# Designing a minibinder for an iron dependent repressor domain

The target is an iron dependent repressor metal binding and dimerisation domain-containing protein from Coriobacteriia.

Target sequence: MTKALSNLAAAGLVRMSGHDVLLTAEGERAASATLERHRLFERLLVEAGVDARTASAEACRMEHCLSEDSFRRLADRLAPETGAA

Starting binder: SSPVVIRITILEDENGNPIITVDDPEKKAIALFLLAGLARDFLERNADVEGDEEVEAEVRFARKLFARSERLLKEVEAAQ

This is the structural model for those sequences.
């Protein structure tokens, strides 16, 4: 806990105040990007027949494996955005 | 200097169970995802540590934090 928070604070992603973890705008953007990756991988694994608990755990391991450019290209190919157009 | 946009408060009840409050309900999923990730990262580094009572206590809290954050995240996602 302490070391992970220190790394995030040093990168400007969080600030600590008493019992509060204060997420900065930069921290929100980083967390949102990681959450997008998690949701995509988890969904694809569940759709492939992996049980929900395993899919969640494996998505967590996968969410940091790709560069941003590679992830975007993969996501666009495998999970096109909502097809409102 | 990036502005603060989400406040996450982490307290403990009388049994040491985490109580998590997020000040913006629209950002609760992101906050809970962050907390679950932090707990998981700590556990990956420290769950096998023996003979250090402070680390063992932190591991027990991190397990509770992970379980609570994951449960609340699933509830938020189910409500969407």
């Amino acid at each position: 806990m302490t070391k992970a928070l220190s790394n995030l604070a040093a990168a400007g992603l969080v600030r600590m105040s008493g019992h509060d973890v204060l997420l900065t705008a930069e921290g929100e953007r980083a967390a949102s990007a990681t959450l997008e990756r998690h949701r995509l991988f988890e969904r694809l694994l569940v759709e492939a027949g992996v049980d929900a608990r395993t899919a969640s755990a494996e998505a967590c391991r996968m969410e940091h494996c790709l560069s941003e450019d590679s992830f975007r290209r993969l996501a666009d190919r495998l999970a096109p955005e909502t097809g409102a157009a | 200097s990036s502005p603060v946009v989400i406040r996450i408060t982490i307290l403990e009840d009388e049994n040491g169970n985490p109580i998590i409050t997020v000040d913006d309900p629209e950002k609760k999923a992101i906050a809970l995802f962050l907390l679950a990730g932090l707990a998981r990262d700590f556990l990956e580094r420290n769950a096998d540590v023996e003979g250090d009572e402070e680390v063992e206590a932190e591991v027990r809290f991190a397990r509770k934090l992970f379980a609570r954050s994951e449960r609340l995240l699933k509830e938020v996602e189910a409500a969407q």

All structures and binding effects here are model predictions, and experiments might show otherwise.

## The N-terminal loop and first strand

Could you assess whether S2I+I8L+E70S makes a better or worse binder? Binder S2 hydrogen-bonds to target R15, A25 and E26, I8 pairs backbones with target V21, and E70 only grazes the target.

Prediction: a worse binder. L8 keeps its pairing, but I2 merely rests against target T24. Losing the polar anchor at position 2 may be the cost.

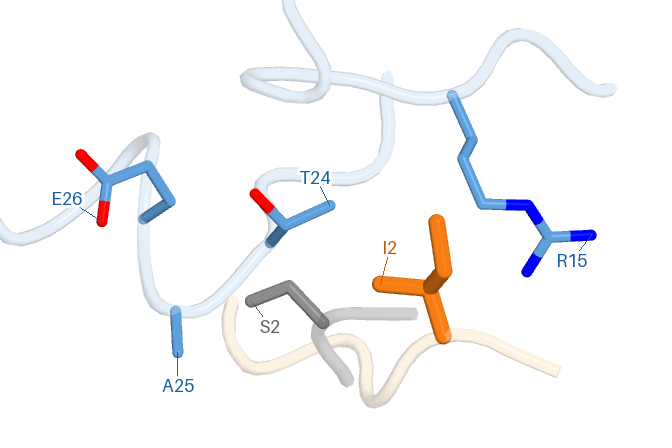
S2I near target R15, T24, A25 and E26, with the old side chain gray, the new one orange and target residues blue. These views use one predicted model apiece and draw its polar contacts as dashes; some don't hold up in repeat predictions, and the text doesn't count them.

Can I order I10M+K27W+K74Y without losing binding? Binder I10 pairs backbones with target H19, while K27 and K74 form salt bridges with target E28 and E42.

Prediction: no, binding likely drops sharply. No reliable bound structure emerges, so the cause is unclear.

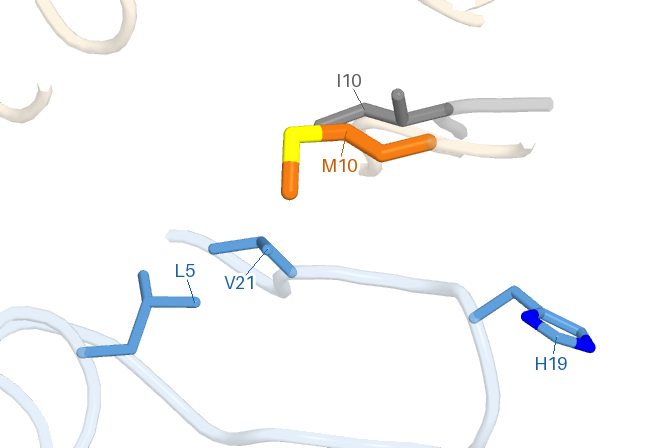
I10M near target L5, H19 and V21.

Would S2D+P3E+I30T strengthen the grip? Binder S2 anchors the loop, P3 bonds to the backbone of target A25, and I30 brushes the target helix around A31.

Prediction: no, binding stays roughly level, and the starting design is kept. D2 retains only the bond to target R15, E3 keeps the backbone bond, and T30 settles against target A31 and S32. Gains and losses may cancel.

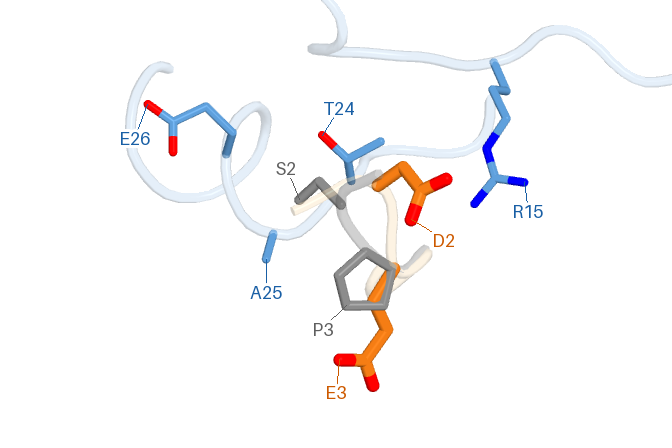
S2D+P3E near target R15, T24, A25 and E26.

Imagine adding P3E+R7E+L34Y, where binder P3 touches target A25, R7 forms a salt bridge with target D20, and L34 meets target L23. How would affinity compare?

Prediction: lower affinity. Y34 reaches target V14 and A31 as well, but E7 puts a negative charge beside target D20, a plausible source of repulsion.

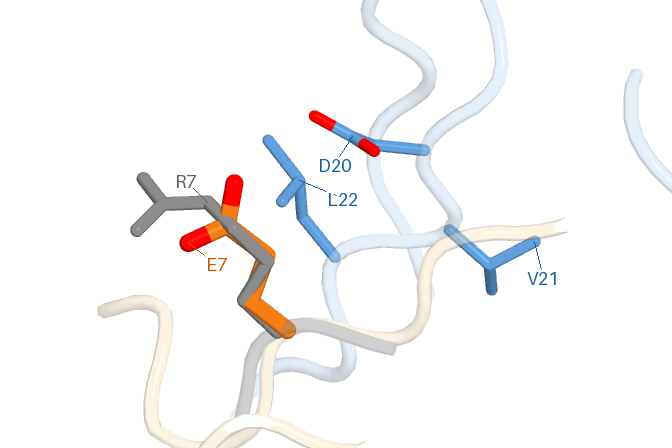
R7E near target D20, V21 and L22.

How would you rate S2I+T9Y+R40V? Binder S2 holds the loop, T9 hydrogen-bonds to target D20, and R40 lies against target C60.

Prediction: very harmful, most likely. The complex cannot be modelled with confidence, leaving the damage unassigned.

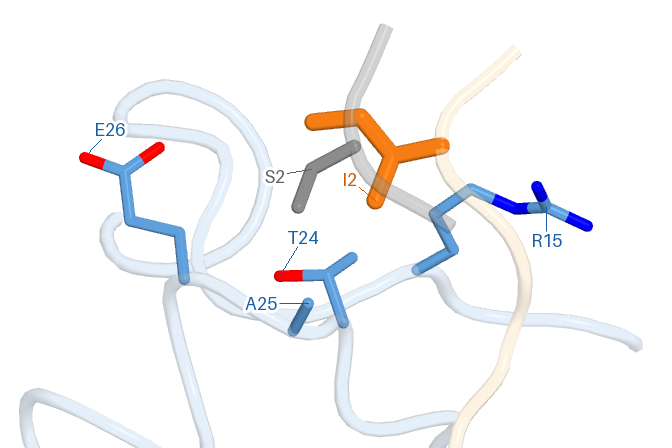
S2I near target R15, T24, A25 and E26.

True or false: R7K+T9I+E77K changes binding very little? Binder R7 and T9 both engage target D20, and E77 forms a salt bridge with target R39.

Prediction: false; binding deteriorates greatly. K7 preserves its salt bridge, but I9 cannot hydrogen-bond through its side chain, and K77 faces a like charge in target R39. Both probably contribute.

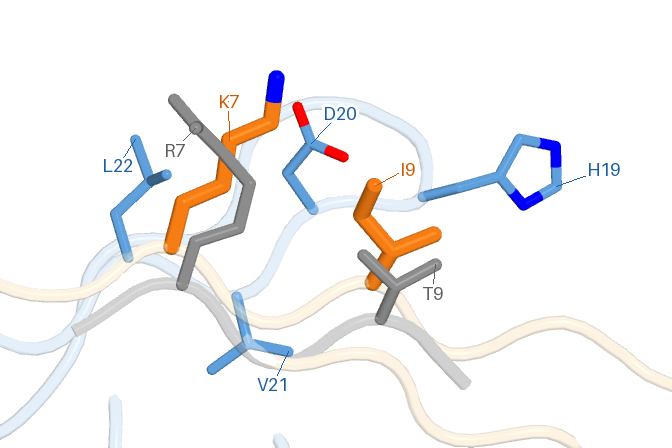
R7K+T9I near target H19, D20, V21 and L22.

Does V5L+I8H+K27N make a better or worse binder? Binder V5 and I8 pair backbones with target L23 and V21, and K27 bridges to target E28.

Prediction: a much worse binder, with no dependable bound arrangement. Valine and isoleucine favor strands, so replacing both might unsettle the pairing.

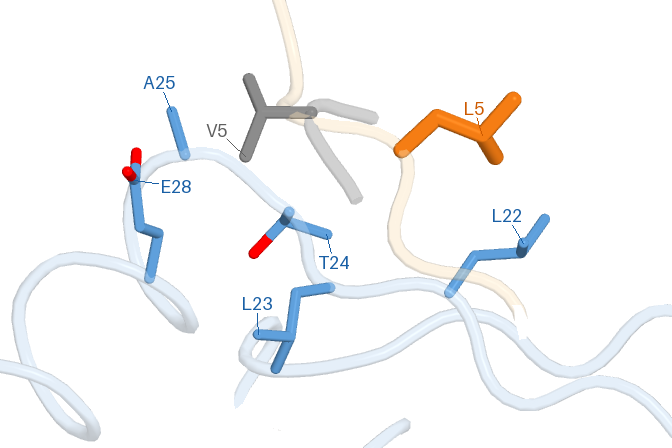
V5L near target L22, L23, T24, A25 and E28.

## The loop, strand and first helix

Can I order S2N+P3E+L34F and expect binding to hold? Binder S2 and P3 sit along target T24 and A25, and L34 touches target L23.

Prediction: yes, binding should improve, making this the best design so far. N2 hydrogen-bonds to target G12, R15, T24 and E26, while F34 spans target L8, V14 and L23. The amide seems to suit the polar site and the ring the hydrophobic patch, though neither is tested alone.

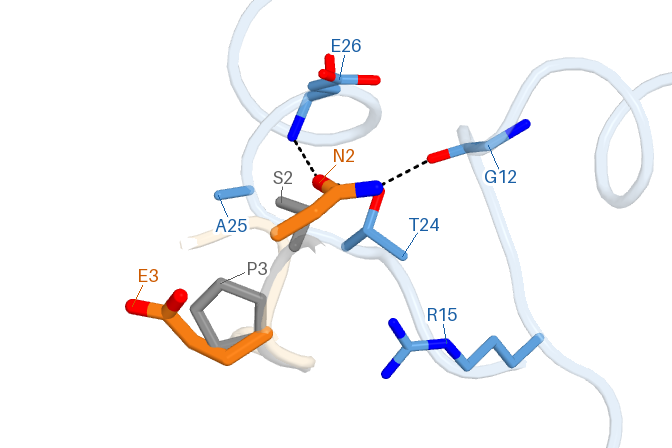
S2N+P3E near target G12, R15, T24, A25 and E26.

Would N2T+E3M+E58Y tighten the grip? Binder N2 holds that polar network, while E3 and E58 bond to the backbone of target A25 and M1, respectively.

Prediction: no, it weakens the grip. M3 keeps its bond, but T2 hardly reaches the target and Y58 loses steady contact. Threonine is probably too short to replace the amide.

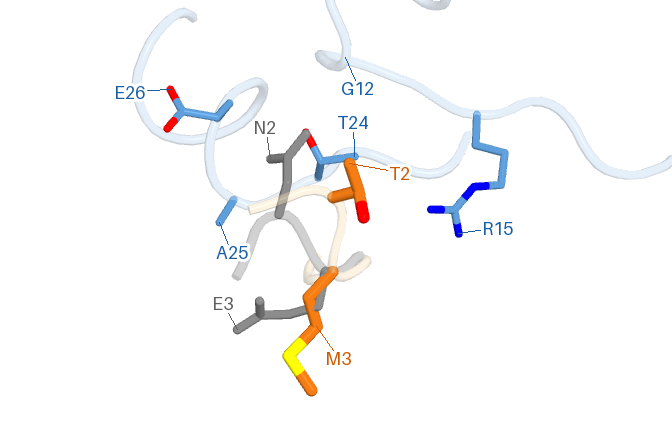
N2T+E3M near target G12, R15, T24, A25 and E26.

Imagine the best design so far with I6E+I30H+A39K. Binder I6 lies against target L23 and E28, while I30 and A39 only skim the target. How would affinity compare?

Prediction: much lower affinity. E6 keeps the strand pairing but loses contact with target E28, and neither H30 nor K39 finds a partner. An acid likely fits poorly between a leucine and another acid.

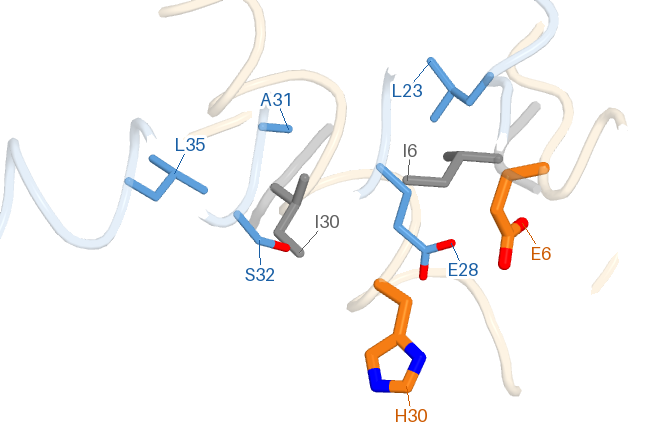
I6E+I30H near target L23, E28, A31, S32 and L35.

How does K27E+L65A+K74Y rate? Binder K27 bridges to target E28, L65 grazes target M1, and K74 now has no steady partner.

Prediction: harmful, most likely. A65 and Y74 make no lasting contact, and E27 sits near target E28, probably turning attraction into repulsion.

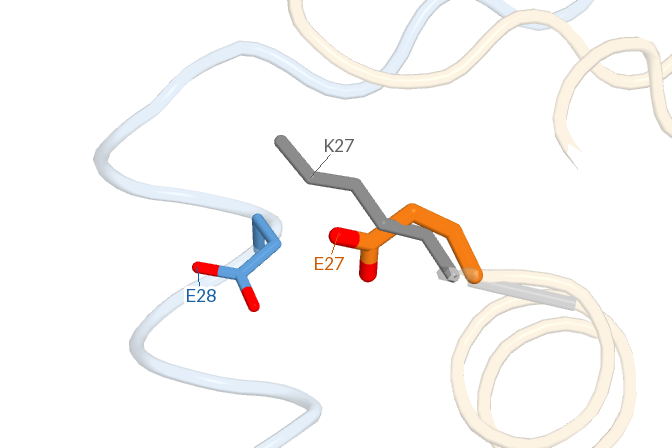
K27E near target E28.

True or false: N2H+I6T+R7Q leaves binding nearly unchanged? Binder N2 anchors the loop, I6 touches target L23 and E28, and R7 lies on target D20 and L22.

Prediction: false; binding deteriorates. Q7 hydrogen-bonds to target D20, but H2 loses the polar network and T6 no longer reaches target E28. Either loss could explain the decline.

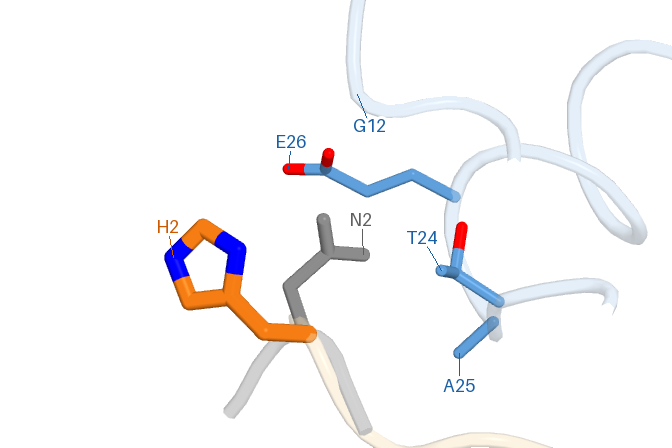
N2H near target G12, T24, A25 and E26.

Could you judge whether I6S+I10R+F34W gives a better or worse binder? Binder I6 and I10 pair with the target strand, and F34 covers the hydrophobic patch.

Prediction: a far worse binder, with no trustworthy placement on the target. Lost hydrophobic strand residues or an oversized ring could be responsible.

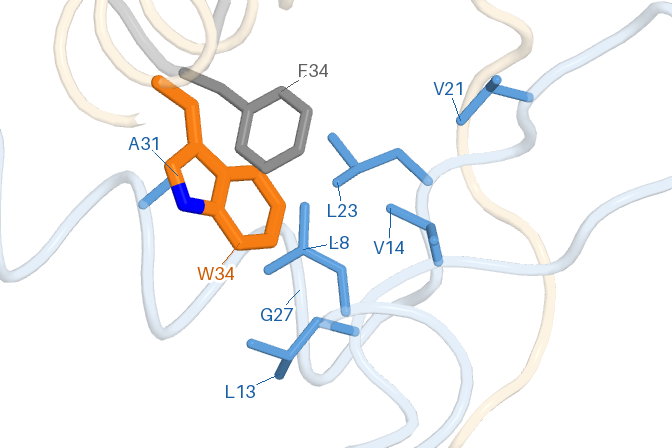
F34W near target L8, V14, V21, L23 and A31.

Is V4A+I10P+F34L safe to order? Binder V4 rests on target R15 and L22, I10 pairs with target H19, and F34 contacts target L8, V14 and L23.

Prediction: no, binding likely drops. The binder shifts, N2 loses hydrogen bonds, and L34 touches target L8 and A31 instead of spanning the patch. P10 loses the strand pairing, plausibly because proline has no backbone NH.

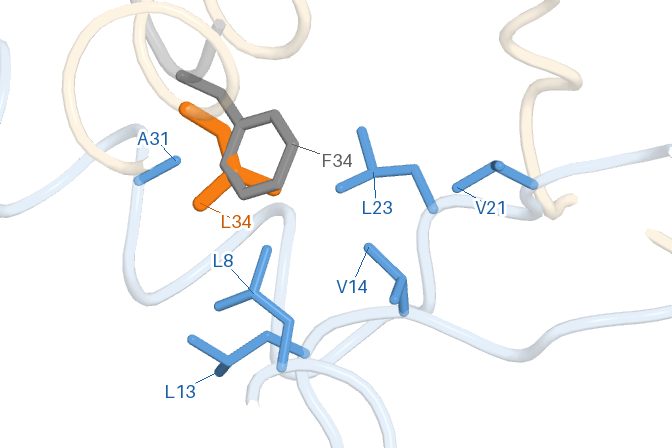
F34L near target L8, V14, L23 and A31.

## The helices and their neighboring strand

Would I30T+R45E+E53P strengthen the grip? Binder I30 lightly touches target E28, A31, S32 and L35, while R45 and E53 have no steady partners.

Prediction: yes, it strengthens binding, and all three mutations carry forward. T30 nestles against target A31 and hydrogen-bonds to target S32, although binder K27 loses its salt bridge. E45 and P53 make no steady contact. The hydroxyl may help, but I30T also appeared in a neutral design, so credit is uncertain.

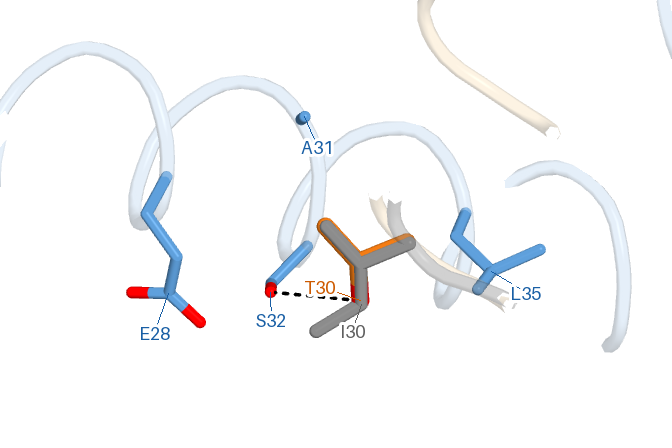
I30T near target E28, A31, S32 and L35.

Imagine adding E3Q+I6W+L38I, where binder E3 bonds to target A25, I6 touches target L23 and E28, and L38 meets target L5. How would affinity compare?

Prediction: much lower affinity. W6 gains a hydrogen bond to target E28 and I38 moves to target M1 and L8, but binder N2 loses its bonds to target T24 and E26. The bulky ring may disturb the neighboring loop.

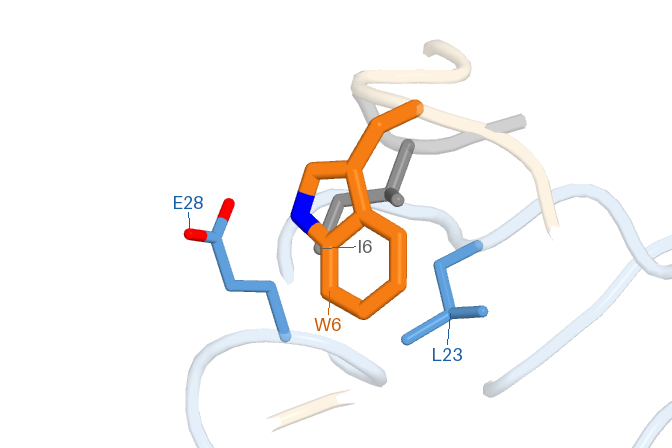
I6W near target L23 and E28.

How would you rate V5A+I10M+E77K? Binder V5 packs against target A25 and E28, I10 pairs with target H19, and E77 bridges to target R39.

Prediction: harmful, most likely. The backbone pairing survives, but A5 loses target A25 and K77 loses the salt bridge. Thinner packing and the charge reversal may both matter.

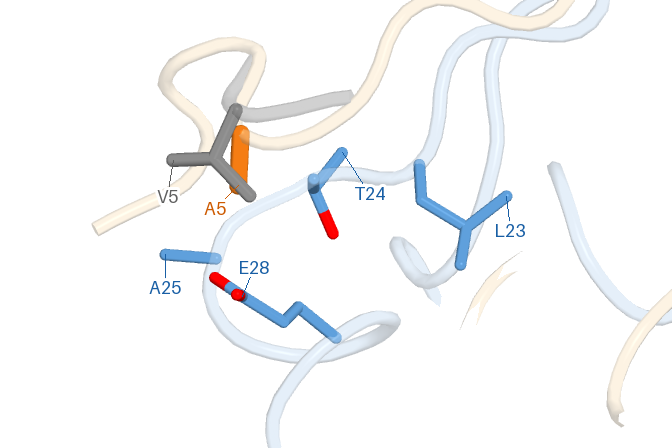
V5A near target L23, T24, A25 and E28.

True or false: F42I+E58R+R63K changes binding very little? Binder F42 and E58 both contact target M1, and R63 has no steady partner.

Prediction: false; binding improves, and this becomes the best design so far. I42 and R58 both lie against target T2, while K63 stays free. Binder E45, introduced earlier, now hydrogen-bonds to the backbone of target K3 and A4. Together the mutations seem to seat the target's N-terminus better.

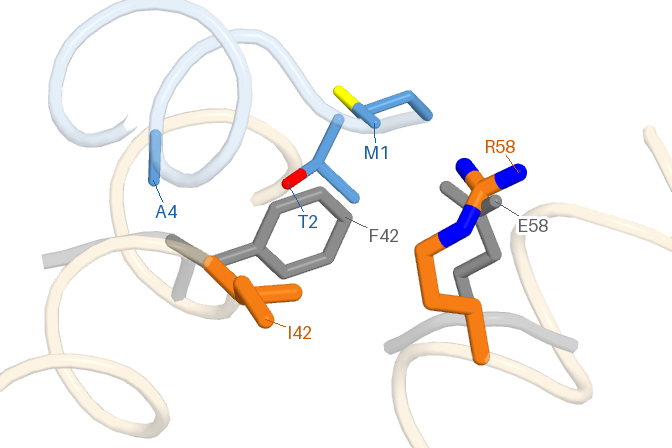
F42I+E58R near target M1, T2 and A4.

Does I8V+F34R+R40F make a better or worse binder? Binder I8 pairs with and packs against target V21, F34 covers the hydrophobic patch, and R40 touches target C60.

Prediction: a much worse binder, for which no convincing complex forms. A charged arginine among the target's hydrophobic side chains is a likely culprit, though it is not tested alone.

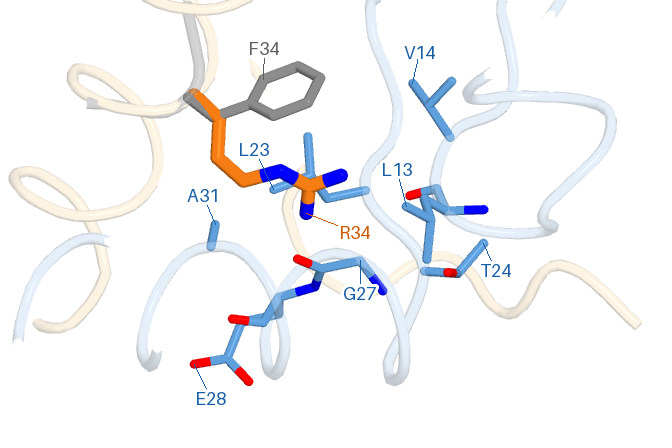
F34R, laid onto the earlier design's pose, near target L13, V14, L23 and A31.

## What this target wants

The best design overall carries S2N+P3E+I30T+L34F+F42I+R45E+E53P+E58R+R63K. It is predicted to bind far better than the start, with a confidently modelled interface.

Final binder: SNEVVIRITILEDENGNPIITVDDPEKKATALFFLAGLARDILEENADVEGDPEVEARVRFAKKLFARSERLLKEVEAAQ

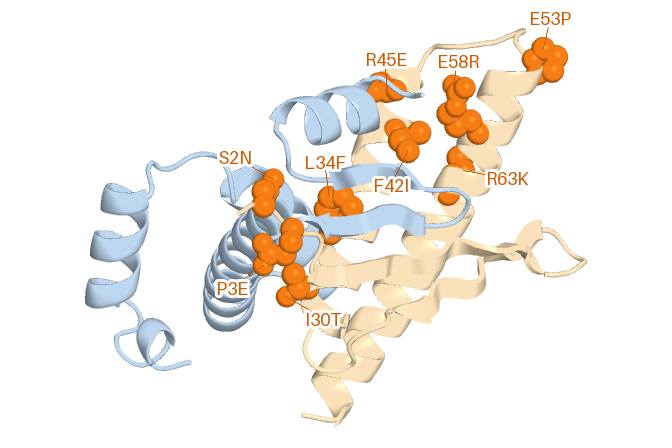
The final complex, with the target pale blue, the binder pale orange and side chains that differ from the start as orange spheres.

The predictions favor a binder strand paired with the target stretch from H19 to L23, keeping valine or isoleucine at binder positions 5, 6, 8 and 10. They favor asparagine at binder position 2 for its hydrogen bonds, while position 3 bonds through its backbone and seems more tolerant. Binder R7 and T9 suit target D20, and binder E77 suits target R39.

On the helices, they favor phenylalanine at binder position 34 over target L8, V14 and L23, a small polar threonine at 30 beside target S32, and the combination of I42, E45 and R58 around the target's N-terminus.

They disfavor like charges beside target D20, E28 or R39, proline in the strand, polar or very bulky residues at binder position 6, and charge on the hydrophobic patch. Because every design changes several residues together, these preferences remain inferences.